# Design review: a minibinder against a transposase

The target is a transposase, possibly a single domain of it.

Target sequence: MQCTTVTNEVYGPYNAQLGRRAADGNIWLGRTLVFRIIDDRVYSMHEQYLGRLKYGMAMTDRGELIFVVR

Starting binder sequence: MSEEERRAFEEKARAFEEMERFVERVERAVRSGEVPREEVEDPLRAVRSNAEEVRKAIEAGDLRALSRAFFIYRIIFAAVRENYEEAVQ

The two are predicted to dock like this:
């Protein structure tokens, strides 16, 4: 089965695709950087801190899901 | 809902409608051949999917749901706009 397969596909809280995690560790949608990841911190494309990425889940500090990496 | 909350709701709904008009313009540009589909297809697919949740929140009159859905939608919309602007240069 595919439970251990890593696709690097990124989905939002509504299961809509938000892009793919590239080799640089950041998340791109097409040619646009949409999330920058530094260590475990998630930033917007305008460098605004959004939350933390842990265990494939990015959440705000209030526990709101931003995206998941599969 | 307070007056402040109603105003915030209306501002988000209006901004969403303006962004949706831009997305429709991009889609027309693709159909007309003005922009190659490959230049914008990934962000277009994503923005269409995210728009569904924004519309549901607007129809429900639910500011919390709208705020969450529109936050994500704005990020994807920015990708649509940037890819489109790059494609028409």
């Amino acid at each position: 089965m595919q439970c251990t397969t890593v696709t690097n596909e990124v989905y939002g809280p509504y299961n809509a695709q938000l892009g793919r995690r590239a080799a640089d560790g950041n998340i791109w949608l097409g040619r646009t950087l949409v999330f920058r990841i530094i260590d475990d911190r998630v930033y917007s494309m305008h460098e605004q801190y959004l939350g933390r990425l842990k265990y494939g889940m990015a959440m705000t500090d209030r526990g709101e899901l931003i995206f998941v990496v599969r | 809902m307070s007056e402040e909350e109603r105003r915030a709701f209306e501002e988000k709904a209006r901004a969403f409608e303006e962004m949706e008009r831009f997305v429709e313009r991009v889609e027309r540009a693709v159909r007309s051949g003005e922009v190659p589909r490959e230049e914008v297809e990934d962000p277009l697919r994503a923005v269409r999917s995210n728009a569904e949740e924004v519309r549901k929140a607007i129809e429900a009159g639910d500011l919390r749901a709208l705020s969450r859905a529109f936050f994500i939608y704005r990020i994807i919309f920015a990708a649509v706009r940037e890819n489109y602007e790059e494609a028409v240069q």

All structures and binding effects described here are computed predictions, and none is an experimental finding.

## 1. E82Q

Binding to the target under E82Q is predicted to be about preserved. Glu82, on binder helix 3, rests against target Met45, whereas glutamine only grazes Met45 and Thr32. The two side chains are similar in size, so the negative charge seems to contribute little. The starting design remains the parent.

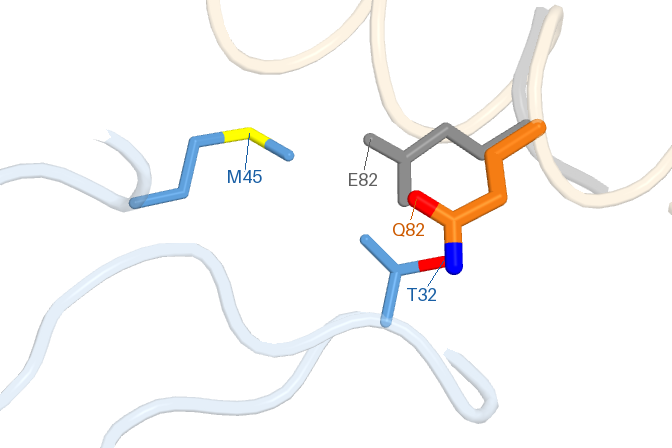
E82Q beside target Thr32 and Met45, with the old side chain gray, the new one orange and target residues blue. The close-ups each come from a single predicted structure, whose polar contacts are dashed; the text goes by what most predictions agree on, which may be fewer bonds.

## 2. I72P

From what the model says, I72P likely diminishes binding. Ile72 on helix 3 lies against target Pro13 and Leu18, and proline keeps only the Leu18 contact. Proline offers less hydrophobic reach and lacks the backbone NH that a helix uses for hydrogen bonding. Either could explain the loss, and the mutation is dropped.

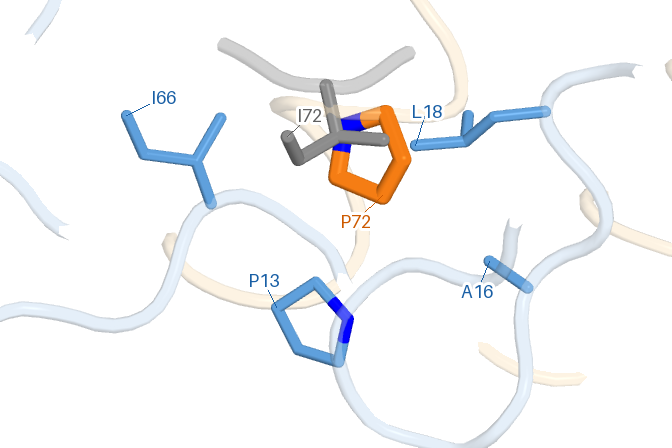
I72P with target Pro13, Ala16, Leu18 and Ile66.

## 3. P43A and E53D

The design with P43A and E53D, both on helix 2, may well bind about as tightly as the parent, by prediction. Ala43 gives up most of proline's contact with target Leu29, while Asp53 still meets target Tyr14. Elsewhere, binder Asn50 gains a hydrogen bond to the backbone of target Gln17, and binder Ile72 leaves target Pro13. These shifts may cancel, and the parent stays.

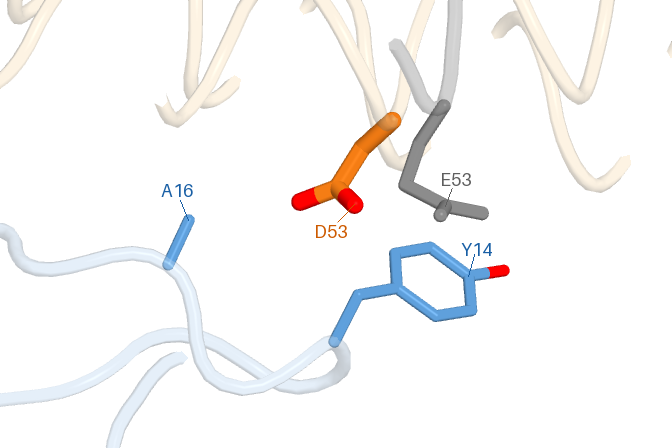
E53D near target Tyr14 and Ala16.

## 4. N50Q

The expected effect of N50Q is that binding gets neither stronger nor weaker. Asn50 on helix 2 skims target Ala16, Gln17 and Leu18, and glutamine is just as loosely placed near target Tyr14 and Ala16. Lengthening the amide side chain finds no firm partner, and the mutation is not kept.

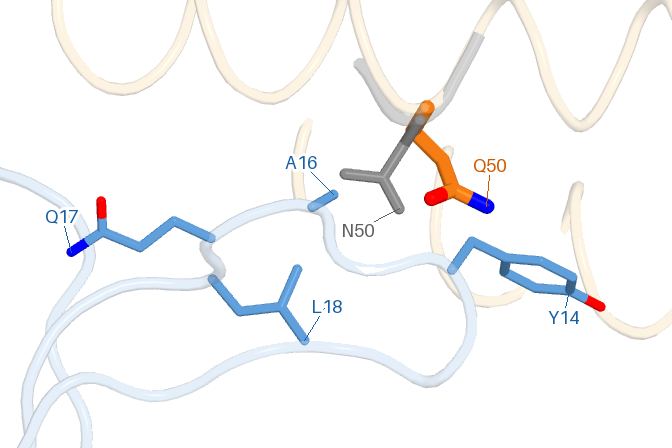
N50Q with target Tyr14, Ala16, Gln17 and Leu18.

## 5. A46G and N50W

With A46G and N50W, the binder's predicted hold on the target loosens. In the parent, Ala46 touches target Leu29 and Asn50 makes only glancing contacts; the mutant cannot be placed reliably. Glycine may destabilize helix 2, or tryptophan may be too bulky, but the effects cannot be separated. Both are dropped.

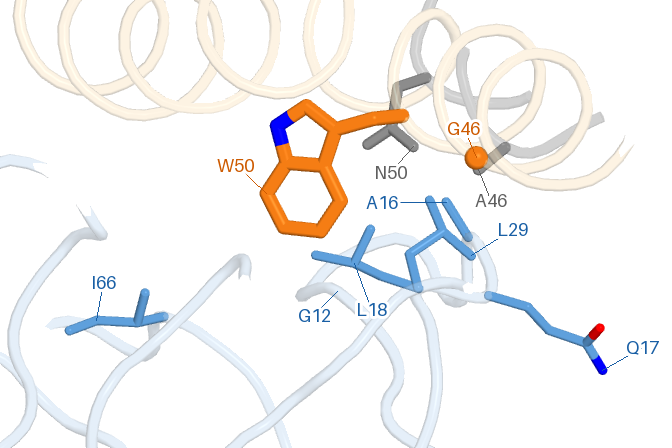
N50W and A46G with target residues including Ala16, Gln17, Leu18 and Leu29.

## 6. D42E and F71M

Carrying D42E and F71M, the binder is predicted to bind better than the parent. Asp42 on helix 2 hardly reaches target Leu29 and Gly30, while the longer glutamate hydrogen-bonds to the Gly30 backbone. On helix 3, Met71 trades phenylalanine's packing against target Leu50 for light contact with that residue and target Ile66. Binder Asn50 also gains a hydrogen bond to the backbone of target Gln17.

The new hydrogen bonds are a plausible cause, although neither mutation is tested alone. This design becomes the parent.

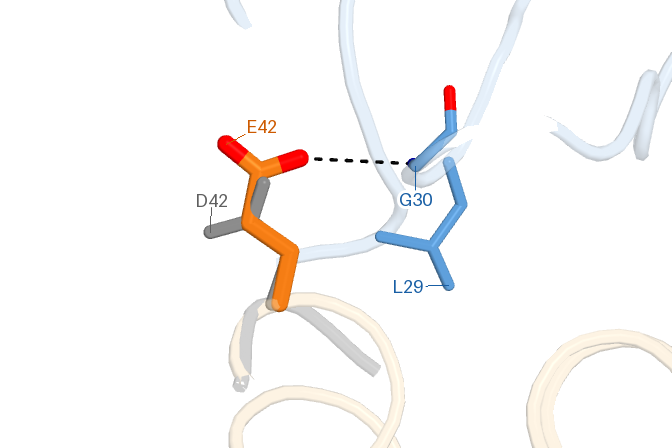
D42E beside target Leu29 and Gly30.

## 7. R68N and A79T

Modelled binding under R68N and A79T, both on helix 3, is severely impaired. Position 68 only brushes the target with either side chain. Ala79 fits against target Leu29 and Thr32, but threonine keeps only Thr32, and binder Ala78 loses target Met45. A branched, polar side chain may disturb a close fit at 79, though R68N could share the blame. The parent stays.

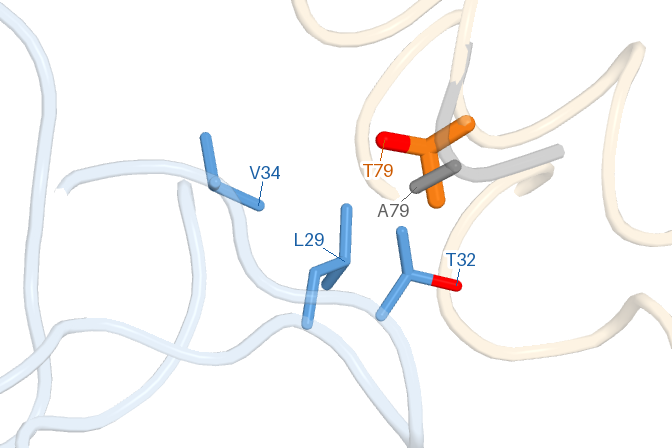
A79T with target Leu29, Thr32 and Val34.

## 8. S49N, E53I and E82Y

According to the model, S49N, E53I and E82Y together likely diminish binding. Ser49 on helix 2 sits against target Ala16, whereas asparagine merely grazes target Gln17. Ile53 keeps glutamate's contact with target Tyr14, and Tyr82 remains marginal near target Thr32. The larger hydrophobic groups appear to add nothing that offsets the lost Ala16 contact. None is kept.

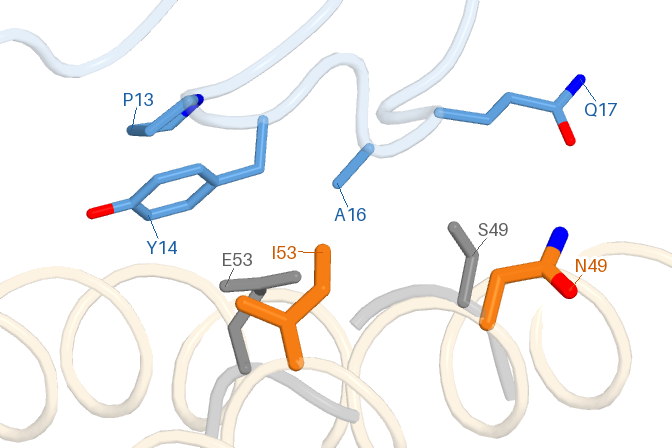
E53I and S49N with target Pro13, Tyr14, Ala16 and Gln17.

## 9. P43M, A46R and A79H

Taken as a whole, the P43M, A46R and A79H design is expected to bind far less tightly than the parent. Binder Pro43, Ala46 and Ala79 all converge on target Leu29, with Ala79 also meeting target Thr32. Enlarging them together probably overfills this space, although the mutant has no dependable modelled arrangement to confirm it. The parent stays.

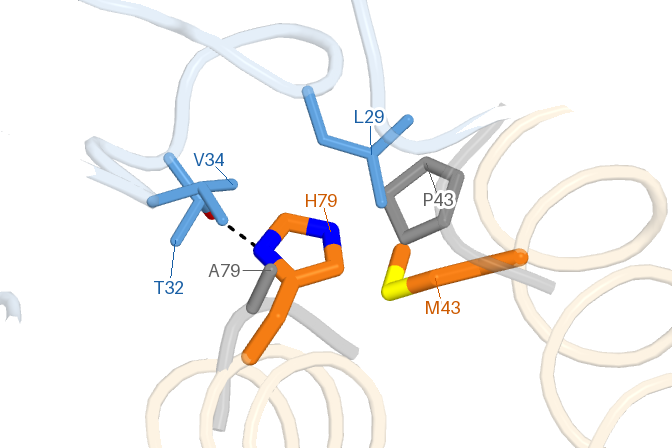
A79H and P43M with target Leu29, Thr32 and Val34.

## 10. A79L

The predicted effect of A79L is that binding gets much weaker. Alanine's methyl group nestles against target Leu29 and Thr32, and with leucine the model finds no convincing way to seat the binder. Because this lone mutation keeps the position hydrophobic, size is the likely problem, consistent with the designs containing Thr79 and His79. Alanine is retained.

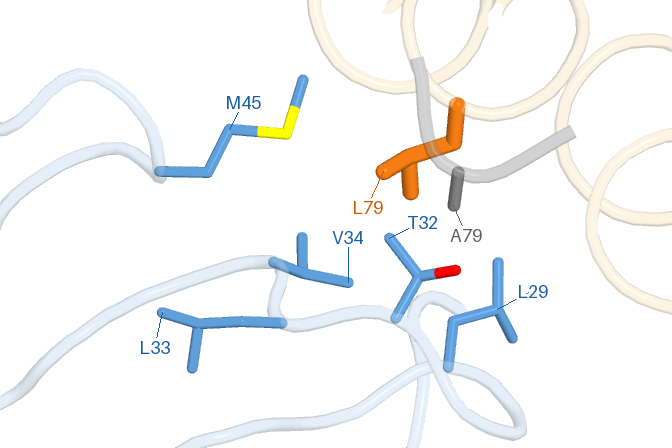
A79L among target Leu29, Thr32, Leu33, Val34 and Met45.

## 11. R64E, I76L and E86A

With R64E, I76L and E86A, all on helix 3, the computed hold on the target loosens. Binder Arg64 forms a salt bridge with target Glu64 despite lying near target Arg62; reversing its charge leaves no stable contact. Binder Ile76 spans target Leu18 and Leu29, while leucine reaches only Leu18. Position 86 stays at the fringe of target Arg31, and binder Asn50 loses its hydrogen bond to target Gln17. Any of these losses could matter, and the parent stays.

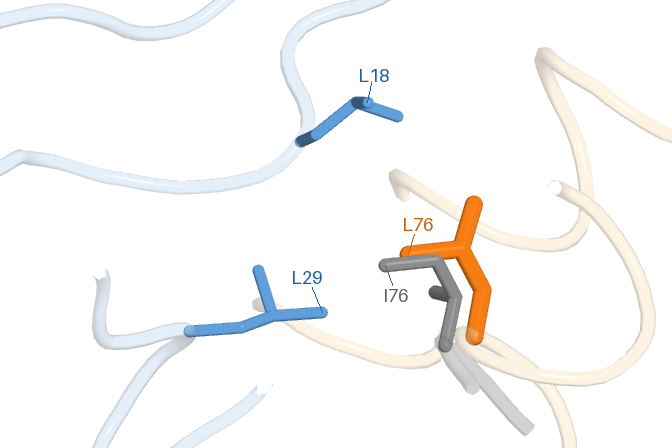
I76L with target Leu18 and Leu29.

## 12. P43L, I75S and N83H

Carrying P43L, I75S and N83H, the binder is predicted to bind far worse than the parent. Ile75 on helix 3 covers target Val34, Phe35 and Ser44, a largely hydrophobic strand surface that a small, polar serine would suit poorly. Binder Pro43 meets target Leu29, and Asn83 lightly touches target Leu29, Arg31 and Thr32. The mutant's placement is too uncertain to show which change matters, and all are dropped.

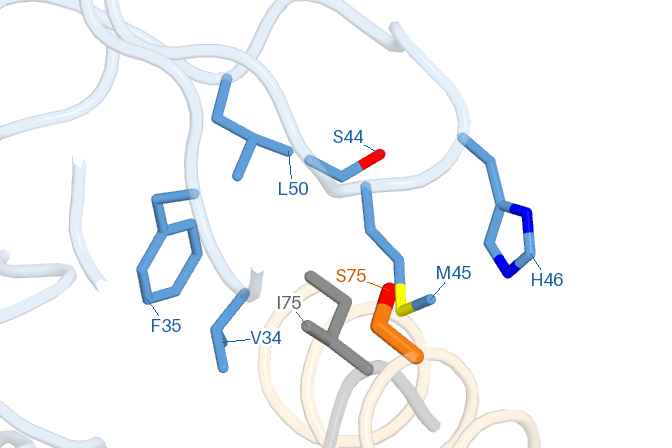
I75S with target residues including Val34, Phe35, Ser44 and Leu50.

## 13. R68Y, I76R and E82V

Predicted binding under R68Y, I76R and E82V is greatly impaired. Binder Arg68 and Glu82 are peripheral in the parent, whereas Ile76 lies on target Leu18 and Leu29. Burying arginine's charge between these leucines is a plausible cause, but the mutation is not isolated and no trustworthy complex emerges. The parent stays.

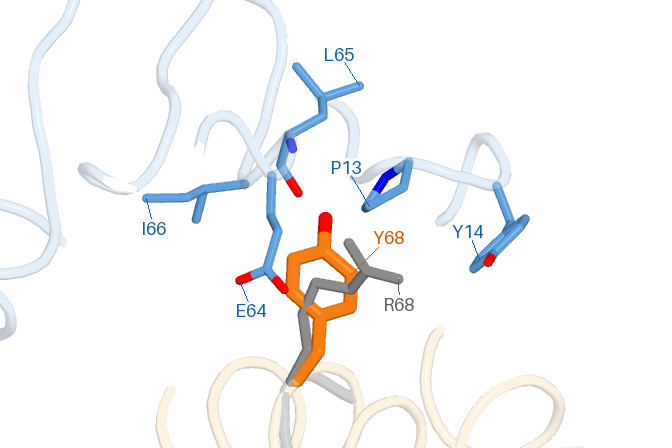
R68Y, laid onto the parent's pose, with target Pro13, Tyr14, Glu64, Leu65 and Ile66.

## 14. E53G

From what the model says, E53G likely enhances binding by a large margin. Glu53 leans on Tyr14 in a target loop, while glycine makes no lasting contact. Binder Arg45 now meets target Gln17 and binder Glu82 settles against target Thr32, although Glu42 loses its hydrogen bond to target Gly30.

The contacts do not readily explain so large a gain. Removing the side chain may let the helices seat differently, which aspartate and isoleucine, both still against target Tyr14, might not allow. This design becomes the parent.

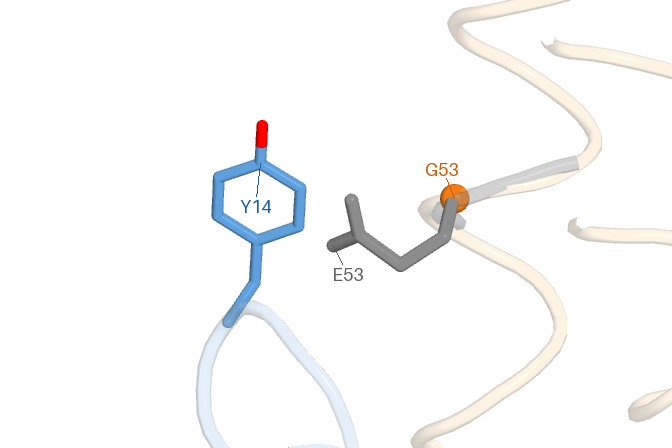
E53G beside target Tyr14.

## 15. A79V and N83D

The A79V and N83D design may well bind far less tightly than the parent, the model suggests. Val79 keeps alanine's contacts with target Leu29 and Thr32. Asn83 hydrogen-bonds to target Thr32 and the backbone of target Arg31, and aspartate replaces these bonds with a salt bridge to Arg31.

Meanwhile binder Glu39 loses its own bridge to that arginine, Glu42 replaces Pro43 against target Leu29, and Ile75 shifts from target Phe35 to Met45. Extra bulk at 79 or competition for the arginine could be displacing the binder. Neither mutation is kept.

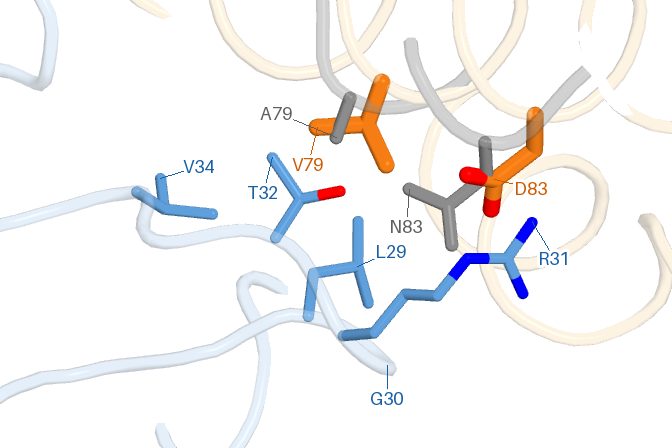
A79V and N83D with target Leu29, Gly30, Arg31, Thr32 and Val34.

## 16. S49V, N50L and E82Q

The expected effect of S49V, N50L and E82Q is that binding gets stronger. Ser49 and Asn50 give up hydrogen bonds to the backbone of target Gln17; valine instead lies against target Tyr14 and Ala16, and leucine against Ala16. Gln82 loses glutamate's hydrogen bond to target Thr32. Binder Glu42, Ile72 and Ile75 gain contacts with target Leu29, Pro13 and Leu50, respectively, while binder Arg45 and Ala46 lose packing.

Hydrophobic contact may be worth more here than polar bonds that compete with water. E82Q was neutral in the starting design, which points toward the helix 2 pair without proving it. This design becomes the parent.

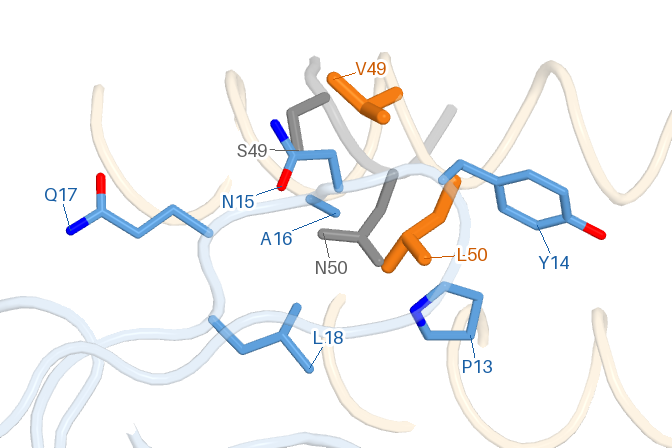
S49V and N50L along target residues Pro13 to Leu18.

## 17. L50F and I72L

With L50F and I72L, the binder's modelled hold loosens sharply. Phe50 extends beyond target Ala16 to Pro13, Tyr14 and Leu18, while Leu72 keeps target Pro13 but loses Ile66. Binder Val49 leaves target Tyr14 and Met71 leaves target Leu50, though Ile75 and Ala78 gain target Val34 and Met45, respectively. The ring may win its contacts at its neighbours' expense, or position 72 may need isoleucine's shape. The parent stays.

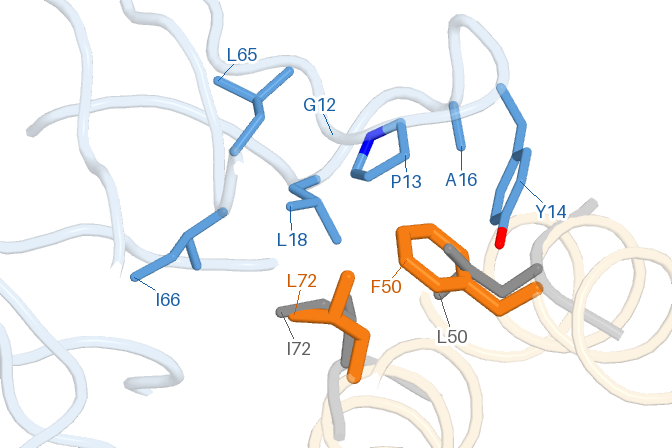
L50F and I72L with target residues including Pro13, Tyr14, Leu18 and Ile66.

## 18. V49S, Q82N and N83R

Carrying V49S, Q82N and N83R, the binder is expected to bind worse than the parent. Ser49 keeps target Ala16 but loses Tyr14, and position 82 remains marginal. Arg83 exchanges asparagine's hydrogen bonds with target Arg31 and Thr32 for a positive charge beside Arg31, and binder Glu86 loses its salt bridge there. Repulsion and lost contacts probably outweigh the new packing of binder Leu50 against target Leu18. All are dropped.

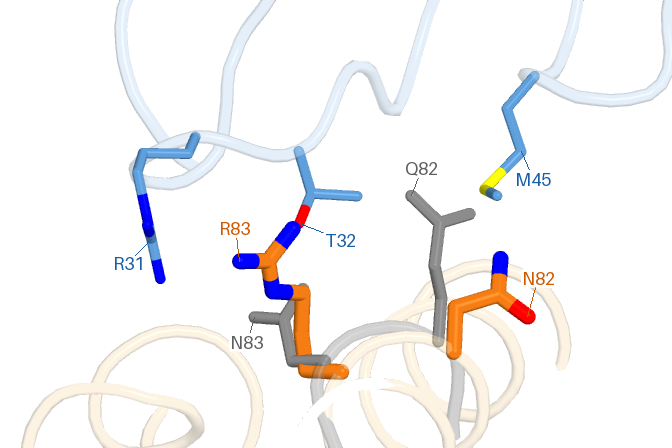
N83R and Q82N with target Arg31, Thr32 and Met45.

## 19. G53I, A69Q and I75Y

Computed binding under G53I, A69Q and I75Y is severely impaired. Ile53 presses on target Tyr14, which glycine only grazed, and position 69 on helix 3 moves from skimming Tyr14 to lying against target Pro13. Tyr75 keeps isoleucine's partners, target Phe35, Ser44 and Leu50. However, binder Val49, Met71 and Asn83 lose packing with target Tyr14, Leu50 and Arg31, respectively. Added bulk may undo the fit that Gly53 allowed, though no single mutation can be blamed. The parent stays.

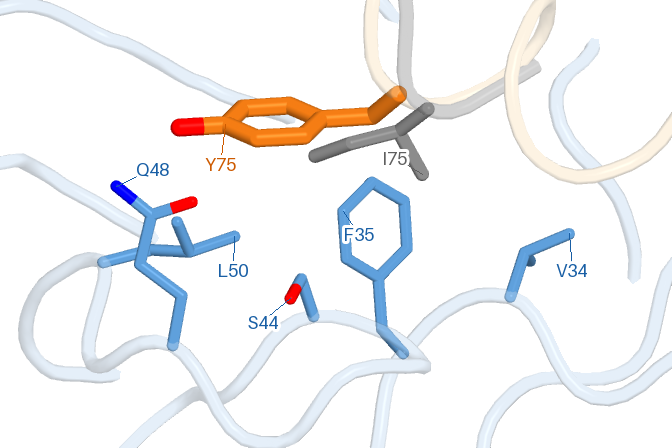
I75Y with target Val34, Phe35, Ser44, Gln48 and Leu50.

## The best design and what the target wants

Design 16 is the best overall and is predicted to bind far better than the start, with a confidently modelled interface. It carries D42E, S49V, N50L, E53G, F71M and E82Q.

Final binder sequence: MSEEERRAFEEKARAFEEMERFVERVERAVRSGEVPREEVEEPLRAVRVLAEGVRKAIEAGDLRALSRAFMIYRIIFAAVRQNYEEAVQ

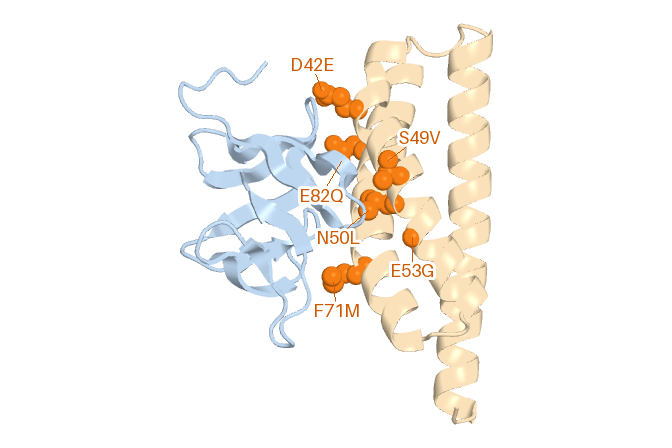
The final complex, with the target pale blue, the binder pale orange and side chains that differ from the start as orange spheres.

The predictions favor a hydrophobic core on helix 3: Ile72 against target Pro13 and Ile66, Ile75 against target Phe35, Ser44 and Leu50, and Ile76 against target Leu18, Leu29 and Val34. The clearest preferences, each supported by a lone mutation, are for small residues: alanine at binder position 79 and glycine at 53. Grouped mutations also support medium aliphatic side chains at 49 and 50, facing target Ala16, and Glu42 together with Met71.

Around this core, the favored design meets target Arg31 with acidic Glu39 and Glu86, while neutral Asn83 hydrogen-bonds to target Arg31 and Thr32. Binder Arg64 pairs with target Glu64, and binder Arg74 hydrogen-bonds to target Gln48. Position 82 accepts glutamate or glutamine.

The predictions argue against enlarging binder position 79 or placing proline at 72. With less certainty, because the mutations came in groups, they also disfavor aromatic rings at 50, isoleucine at 53, replacing the isoleucines at 75 and 76, and a charge of either sign at 83.